Target, the UPF0201 protein CSUB_C1074 from Caldiarchaeum subterraneum: MNLSATVTAPVNFTEDEEKVAKALLNIFPKAVLIQKGDGKVVAHVEGTAGFEKLRMIIRSRRIRNTVRALLNKGLRDNTVTFYLNKQAASVGKVSFFEEGEVMALGPITVVVETDEPKKFIEWLTE

Starting binder, a nanobody (VHH) of 114 residues: DVQLQESGGGLVQAGGSLRLSCAASGSVSSFDNMGWWRQAPGKEREFVARISNDGDTELADSVKGRFTISIDSAENTLALQMNRLKPEDTAVYYCFAFSARPYWGQGTQVTVSS

Folding the sequences together gives this model.
């Protein structure tokens, strides 16, 4: 399946840009940073290899069904959108937010593009 | 609506050189980031090189010292100079641009024969 994602996190004026970038890389260690500046960090994630760490964390926390439901709610056409807690990511943990939740420092926003979104969701939450 | 078009791919012997170009429908200087990714048969797409709008570059370890990424402002193109090509460089090469969202070209085939 064709699979990629854009991962974006805001950098508030009270935050260290390099620490925000590290938070992204803790969850997506194979991501390529494509932008730092203008109050954000952006990374590109490519292929199933780019999601292996996230998949392992979801499995180890026994949250597969909850994540599956949330990812399906974020499915529109060939995109799947979900949101991660930036503070949890800074210590290598995964905590999901629902769309529209108020977050003091803003979320890590993950926009997945794939030609097989249902297969991606099943694979990620397996 | 951004359109990217690669050119310059082809067949070359190992040790040879190729120069890829990517034309954009808008100004190449308007993107926050541009780059090249490649996909070999049976593999996932992998990073090759990127250049940011402030001129910073990064190359994958496998191509450092052999490939150079640049923007040609006069021609309004992104370029990838590929030297000392190896058979493992054989892939479809995709132009990539980012401005608010990612944009991809359709790809150009590079084949390096032994």
């Amino acid at each position: 399946m064709n699979l990629s994602a854009t991962v974006t996190a805001p950098v508030n004026f009270t935050e260290d840009e390099e620490k925000v970038a590290k938070a992204l890389l803790n969850i997506f260690p194979k991501a390529v940073l494509i932008q730092k500046g203008d109050g954000k960090v952006v990374a590109h994630v490519e292929g199933t290899a780019g999601f292996e760490k996230l998949r392992m964390i979801i499995r180890s926390r026994r949250i597969r069904n909850t994540v599956r439901a949330l990812l399906n709610k974020g499915l529109r056409d060939n995109t799947v959108t979900f949101y991660l807690n930036k503070q949890a990511a800074s210590v290598g943990k995964v905590s999901f937010f629902e769309e529209g939740e108020v977050m003091a420092l803003g979320p890590i926003t993950v926009v997945v593009e794939t030609d097989e979104p249902k297969k991606f969701i099943e694979w990620l939450t397996e | 609506d951004v359109q990217l078009q690669e050119s310059g791919g082809g067949l070359v012997q190992a040790g040879g050189s190729l120069r890829l170009s990517c034309a954009a429908s808008g100004s190449v200087s308007s993107f926050d980031n541009m780059g090249w990714w490649r996909q070999a048969p049976g593999k996932e797409r992998e990073f090759v090189a990127r250049i940011s709008n402030d001129g910073d570059t990064e190359l994958a370890d496998s191509v450092k010292g052999r490939f150079t990424i640049s923007i040609d402002s006069a021609e309004n193109t992104l370029a990838l100079q590929m030297n000392r090509l190896k058979p493992e460089d054989t892939a479809v090469y995709y132009c990539f641009a980012f401005s608010a969202r990612p944009y991809w070209g359709q790809g150009t085939q590079v084949t390096v024969s032994s």

The site lies mainly on the target's strands. In the starting complex, binder Phe96 and Phe98 rest on target Ile34, and binder Asn33 and Arg50 hydrogen-bond to the backbone of target Ile34 and Leu33, respectively. The binder's framework residues Trp37, Phe47 and Trp104 together cover target Val32 and His44. Binder Arg45 forms a salt bridge with target Glu46, while binder Glu44 hydrogen-bonds to Thr48 and Ala49 in a target helix.

Residues are numbered sequentially along each chain, without an antibody numbering scheme. Each step makes one change to the parent sequence, meaning the best design so far. All structures and outcomes come from computation, and none is measured experimentally.

## Step 1: R101I

As a result of R101I, much of the predicted affinity toward the target is lost. Binder Arg101, in CDR3, only grazes target Glu113, yet with isoleucine the complex cannot be modelled reliably. Attraction between the opposite charges may contribute, but so slight a contact does not explain the size of the loss. Arg101 is retained.

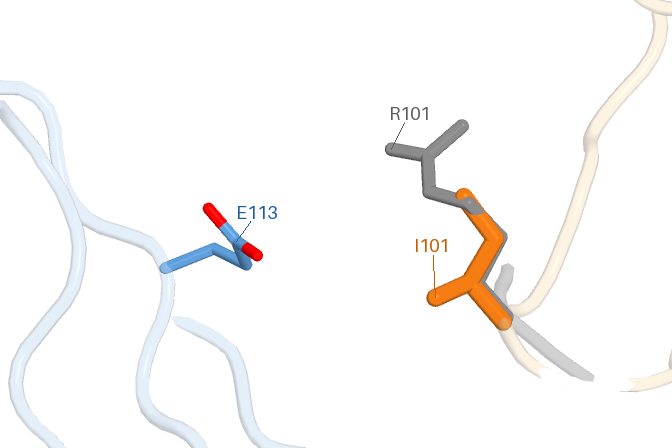
The R101I change near target Glu113, with the old side chain in gray, the new one in orange and the target in blue. In every panel, a dashed line is a polar contact in that particular model; the description keeps to bonds found in a majority of the models.

## Step 2: F98Y

Engineered into the parent sequence, F98Y is predicted to tighten binding. In CDR3, binder Phe98 lies against target Thr6, Ile34 and Val42, and tyrosine keeps the contacts with Ile34 and Val42. It preserves an aromatic ring over these hydrophobic side chains and adds a hydroxyl, but no new hydrogen bond appears, so the source of the gain is unclear. F98Y is carried forward.

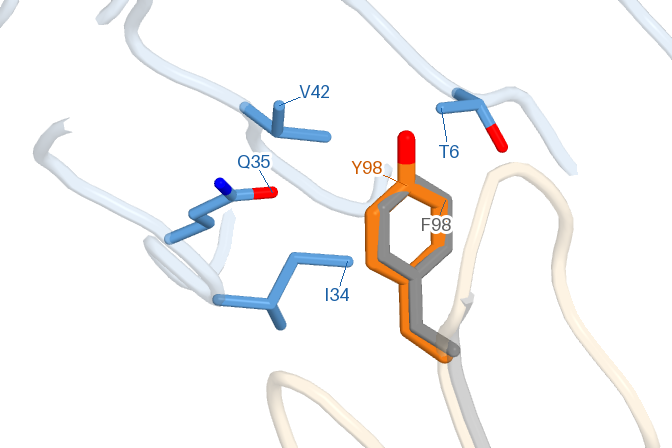
The F98Y change with target Thr6, Ile34, Gln35 and Val42.

## Step 3: N33L

If the binder is given N33L, it is expected to bind the target far worse. Binder Asn33, in CDR1, both touches target Ile34 and hydrogen-bonds to its backbone. Leucine is similar in size and still touches Ile34, but its side chain cannot form the bond. Binder Glu44 also loses its packing against target Thr48. Hydrophobic contact alone seems a poor substitute for a polar group beside this backbone, and the change is dropped.

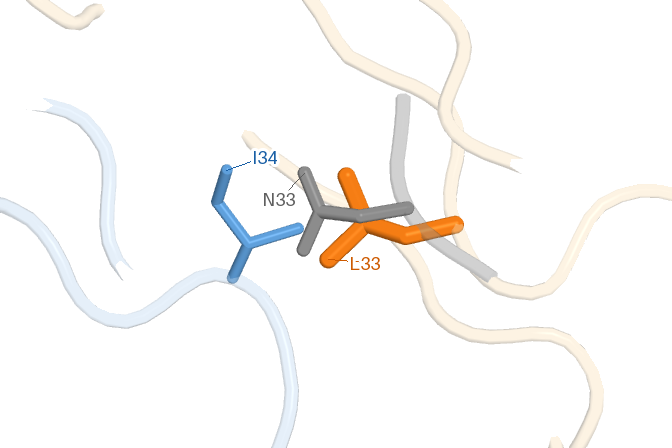
The N33L change beside target Ile34.

## Step 4: F96S

For the F96S variant, predicted affinity falls sharply relative to the parent sequence. Binder Phe96, in CDR3, covers target Ile34 and His44, whereas serine makes no lasting contact. Binder Arg50 and Trp104 gain contacts with Ile34 and His44, respectively, but binder Glu44 loses its packing on target Thr48 and its bond to the Ala49 backbone. The small, polar serine probably leaves a gap that these shifts cannot fill. Phe96 stays.

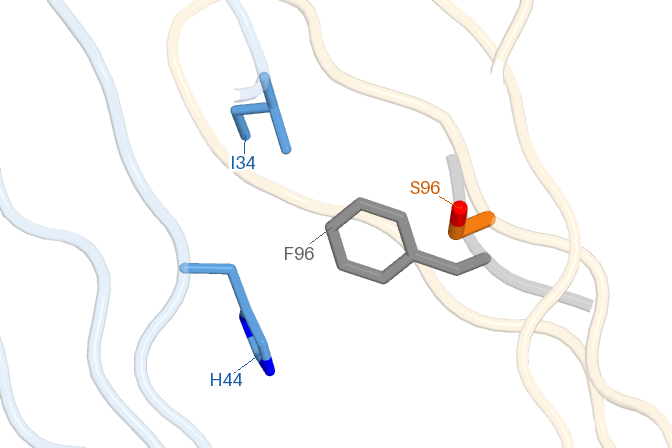
The F96S change with target Ile34 and His44.

## Step 5: P102R

For P102R, the computed call is better binding. Binder Pro102, in CDR3, merely brushes target Thr6. Arginine hydrogen-bonds to target Ser4, Thr6, His44 and the Ala5 backbone, lies against Ala5 and His44, and forms a salt bridge with Glu113. Its long side chain and charged, donor-rich tip appear well matched to this polar patch. Although binder Asn33 loses its bond to the backbone of target Ile34, P102R joins F98Y in the parent sequence.

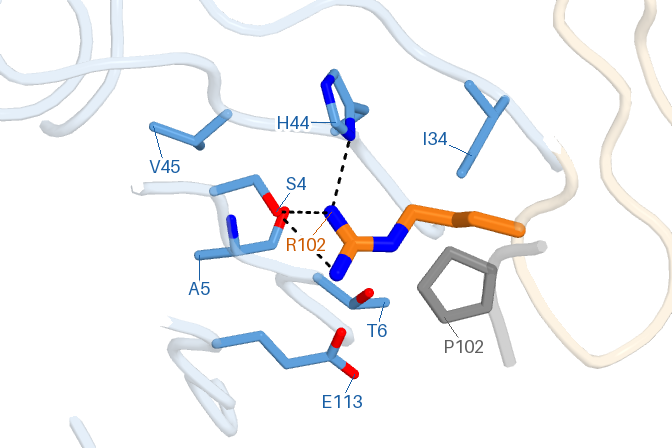
The P102R change among target residues including Ser4, Ala5, Thr6, His44 and Glu113.

## Step 6: N33T

As a result of N33T, the binder gains predicted affinity. In the parent sequence, binder Asn33 now touches target Ile34 without bonding to it. Threonine keeps that contact and restores the hydrogen bond to the Ile34 backbone. Its short, branched side chain may hold a hydroxyl at a suitable distance from the strand while also offering a methyl group for packing. N33T is carried forward with F98Y and P102R.

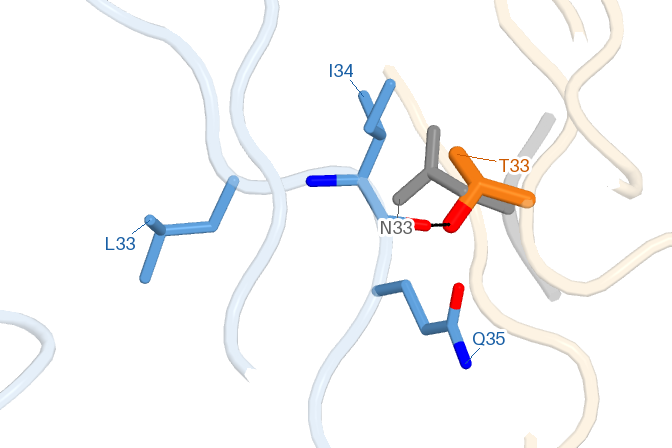
The N33T change beside target Leu33, Ile34 and Gln35.

## Step 7: Y98F

Introduced into the parent sequence, Y98F loosens modelled binding. Either ring at binder position 98 contacts target Ile34, Gln35 and Val42, so the contacts do not account for the difference. The reversal nevertheless agrees with step 2 and shows that the preference for the hydroxyl persists alongside binder Thr33 and Arg102. Tyr98 is kept.

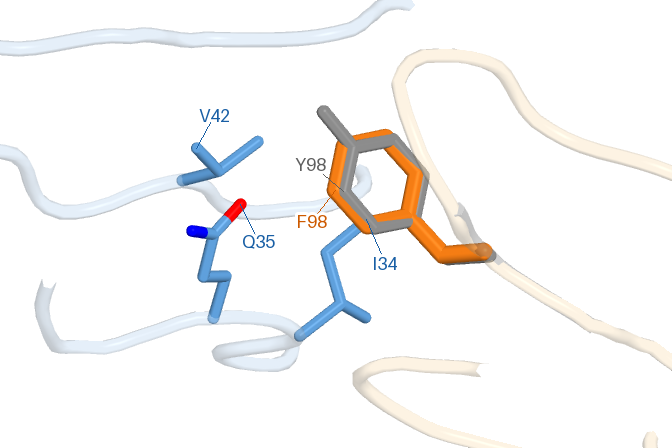
The Y98F change with target Ile34, Gln35 and Val42.

## Step 8: R102M

Given R102M, the binder is expected to bind far worse. Methionine lies against target Ile34 and His44, but it makes neither the hydrogen bonds of arginine nor the salt bridge with target Glu113. Elsewhere, binder Glu44 loses contacts with target Thr48 and Ala49, binder Arg50 leaves target Val32, and binder Asp32 comes close to the like-charged target Asp38. A long, flexible side chain apparently does not suffice without the polar tip. Arg102 remains.

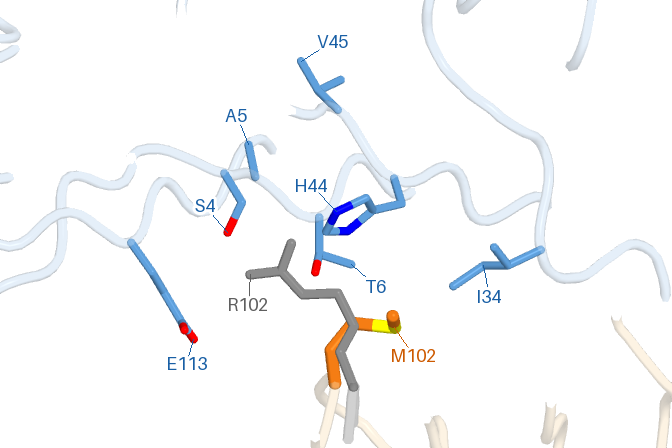
The R102M change among target residues including Ser4, Thr6, Ile34, His44 and Glu113.

## Step 9: R102I

For the R102I variant, computed affinity falls far below that of the parent sequence. No dependable binding arrangement emerges, so the new contacts are unknown. Isoleucine is shorter than arginine and nonpolar, and it presumably leaves target Ser4, Thr6, His44 and Glu113 without their polar partner on the binder. The change is discarded.

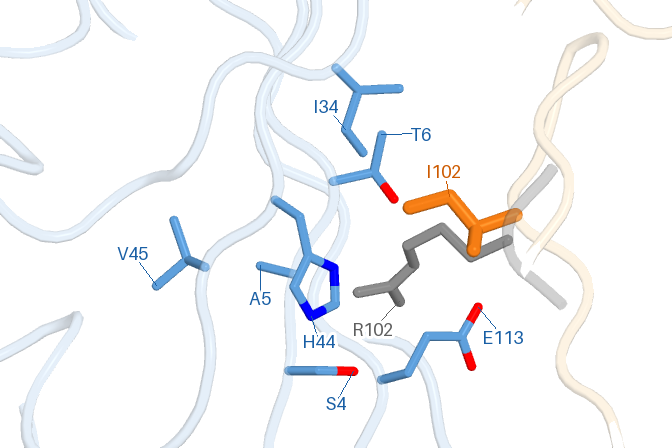
The R102I change with target residues including Ser4, Ala5, Thr6, His44 and Glu113.

## Step 10: R50D

For R50D, the prediction is much worse binding. Binder Arg50, in CDR2, rests on target Val32 and hydrogen-bonds to the Leu33 backbone, whereas the aspartate variant cannot be placed on the target with certainty. Aspartate lacks the reach and hydrogen-bond donors of arginine, and its negative charge may be unfavorable near the strand's carbonyl oxygens. Arg50 is retained.

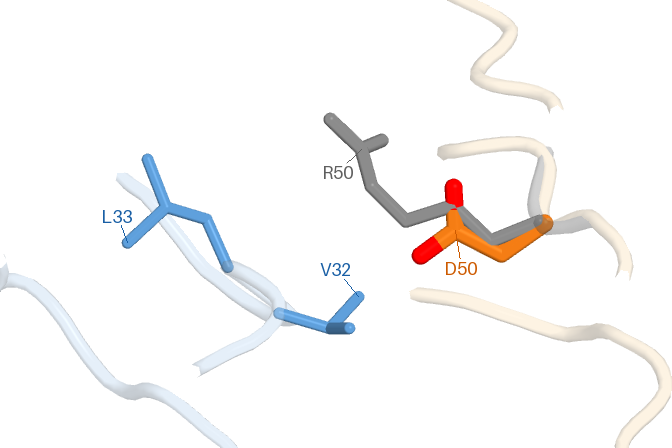
The R50D variant laid onto the parent's pose, with target Val32 and Leu33.

## Step 11: R102P

As a result of R102P, predicted affinity drops steeply. Back at binder position 102, proline only skims target Thr6 and Glu113, and the polar network of arginine disappears. As with methionine, binder Glu44 loses contacts with target Thr48 and Ala49, and binder Arg50 leaves target Val32. This suggests that Arg102 helps seat the wider interface, and it stays in the parent sequence.

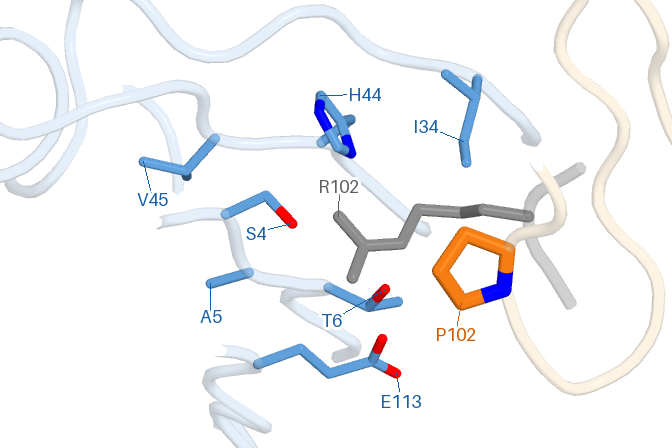
The R102P change with target residues including Thr6, His44 and Glu113.

## Step 12: T33F

Engineered into the parent sequence, T33F is predicted to loosen binding greatly. Binder Thr33 touches target Ile34 and bonds to its backbone, but with phenylalanine the modelled complex is unreliable. The ring cannot replace the hydroxyl as a bonding partner and may be too bulky beside the strand. Together with N33L, this argues against larger hydrophobic residues here. Thr33 is kept.

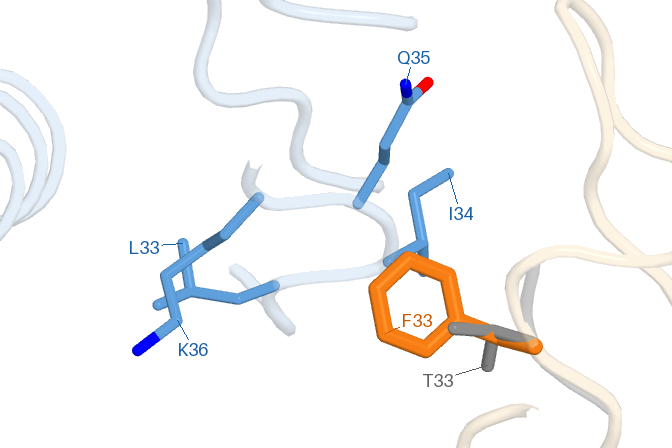
The T33F variant laid onto the parent's pose, with target Leu33, Ile34, Gln35 and Lys36.

## Step 13: R102L

If the binder carries R102L, it is expected to bind much more weakly. The variant has no trustworthy placement on the target. Leucine can neither pair with target Glu113 nor hydrogen-bond through its side chain to target Ser4, Thr6 and His44. As with methionine and isoleucine, hydrophobic bulk seems unable to stand in for these interactions. The parent sequence is unchanged.

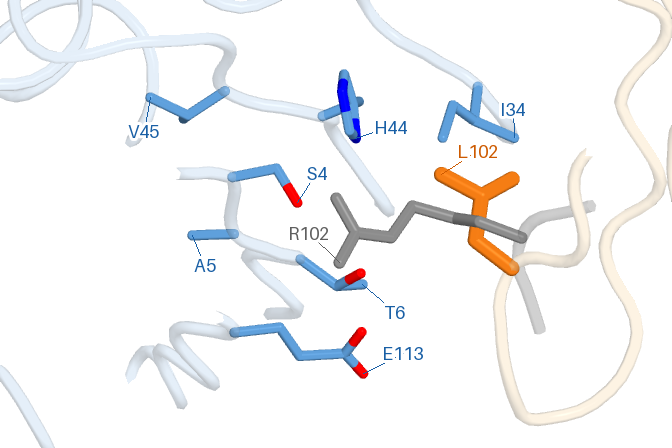
The R102L change among target residues including Ser4, Ala5, Thr6, His44 and Glu113.

## Step 14: F96Y

For the F96Y variant, predicted affinity falls markedly. Binder Phe96 sits against target Ile34, and adding a hydroxyl leaves the binding geometry uncertain. One possibility is that the ring occupies a snug, nonpolar space with neither room nor a partner for the hydroxyl. The same substitution is favored at binder position 98, so aromatic residues touching the same target side chain can have different requirements. Phe96 remains.

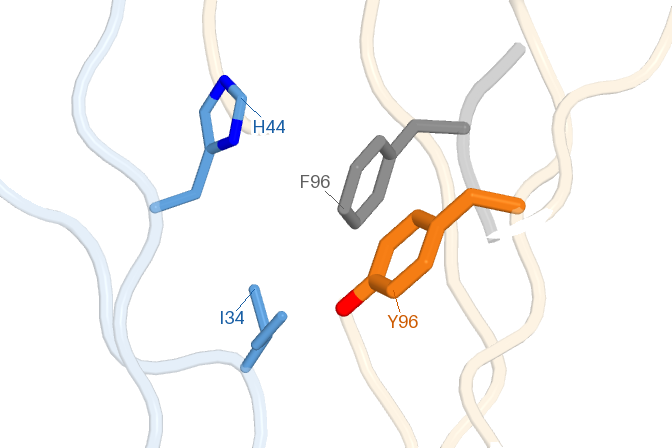
The F96Y change with target Ile34 and His44.

## Step 15: Y98S

For Y98S, the computed call is far worse binding. Binder Tyr98 spans target Ile34, Gln35 and Val42, while the serine variant yields no convincing complex. Serine retains a hydroxyl but lacks the reach and surface of the ring, which suggests that the hydroxyl is useful only as part of the larger side chain. The change is dropped.

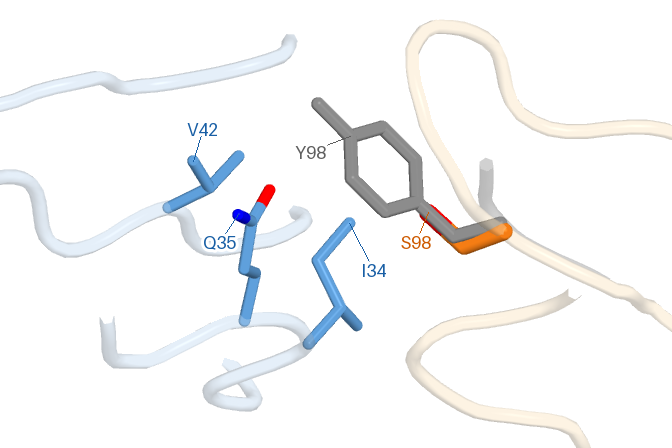
The Y98S variant laid onto the parent's pose, with target Ile34, Gln35 and Val42.

## Step 16: R50G

As a result of R50G, modelled affinity is lost. Glycine at binder position 50 has no persistent contact with the target, giving up both the packing on Val32 and the bond to the Leu33 backbone. The loss is smaller than with aspartate, which suggests that removing arginine has one cost and introducing a negative charge adds another. Arg50 stays.

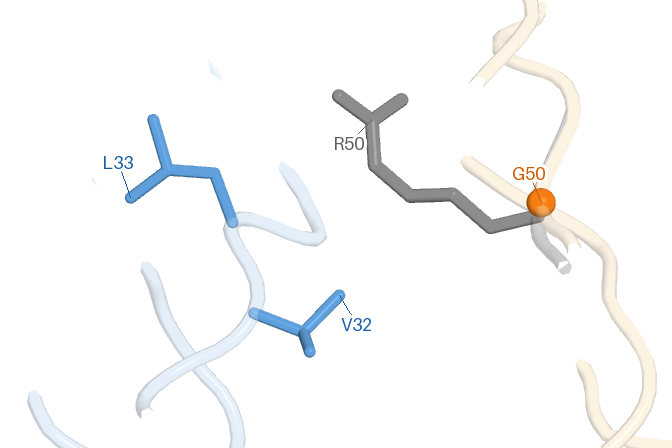
The R50G change with target Val32 and Leu33.

## Step 17: Y98G

Placed in the parent sequence, Y98G severely weakens predicted binding. Glycine removes the whole side chain that covers target Ile34, Gln35 and Val42, and the binder's position becomes doubtful. Added flexibility in CDR3 may contribute, but the similar result with serine points to the missing ring as the likelier cause. Tyr98 is retained.

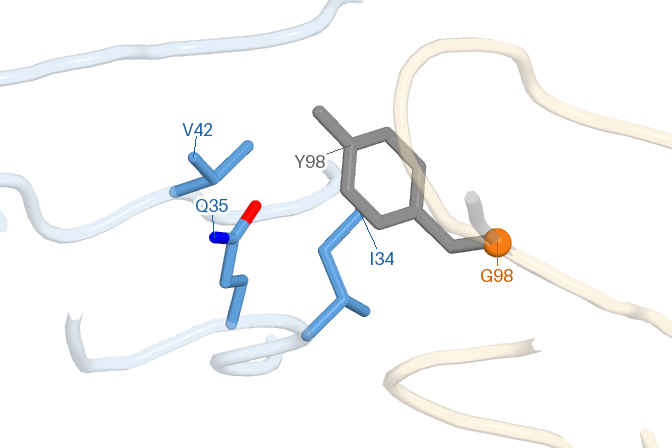
The Y98G variant laid onto the parent's pose, with target Ile34, Gln35 and Val42.

## Step 18: D32E

If the binder is given D32E, it is expected to bind about as well as the parent sequence. Binder Asp32, in CDR1, touches target Gln35. The longer glutamate keeps this contact and brings its negative charge near target Asp38, with no evident net penalty. The position appears to tolerate either acidic residue, and the change is not carried forward.

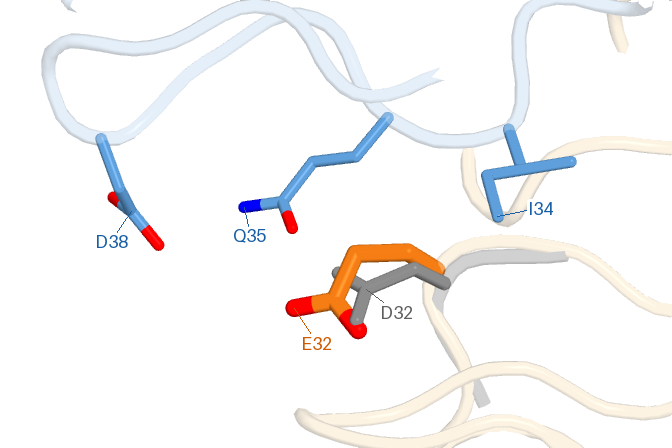
The D32E change with target Ile34, Gln35 and Asp38.

## The resulting design

The best design combines N33T, F98Y and P102R. It is predicted to bind far better than the starting nanobody, and its interface is modelled with confidence.

Final sequence: DVQLQESGGGLVQAGGSLRLSCAASGSVSSFDTMGWWRQAPGKEREFVARISNDGDTELADSVKGRFTISIDSAENTLALQMNRLKPEDTAVYYCFAYSARRYWGQGTQVTVSS

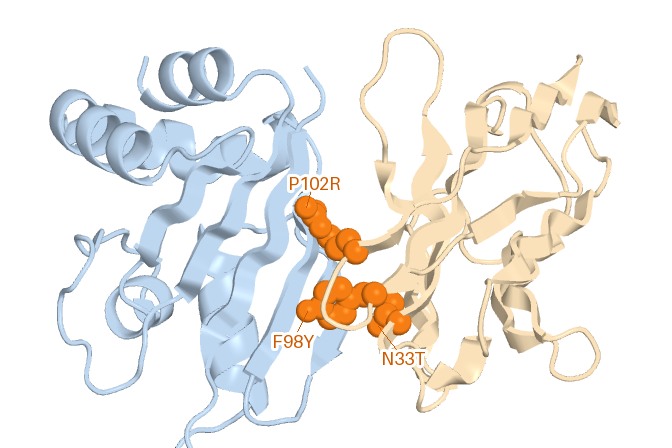
The whole final complex, with the target in pale blue, the binder in pale orange and the side chains changed by N33T, F98Y and P102R as orange spheres.

## What the target asks of a binder

The predictions favor aromatic cover for the target's hydrophobic strand residues, with binder Phe96 on Ile34 and binder Tyr98 across Ile34, Gln35 and Val42. They also favor partners for the target's backbone, namely a compact, polar threonine at binder position 33 for Ile34 and a long arginine at position 50 for Leu33. At binder position 102, arginine is preferred to every alternative tried, probably because it reaches target Ser4, Ala5, Thr6 and His44 while pairing with Glu113. Binder Trp37, Glu44, Arg45, Phe47 and Trp104 supply the framework contacts, although no step tests them.

The changes to avoid in the binder, according to these predictions, are nonpolar residues at 102, leucine or phenylalanine at 33, serine or tyrosine at 96, loss of the ring at 98, and glycine or especially aspartate at 50. Arginine is also strongly preferred to isoleucine at 101 despite its marginal contact, whereas position 32 accepts either aspartate or glutamate.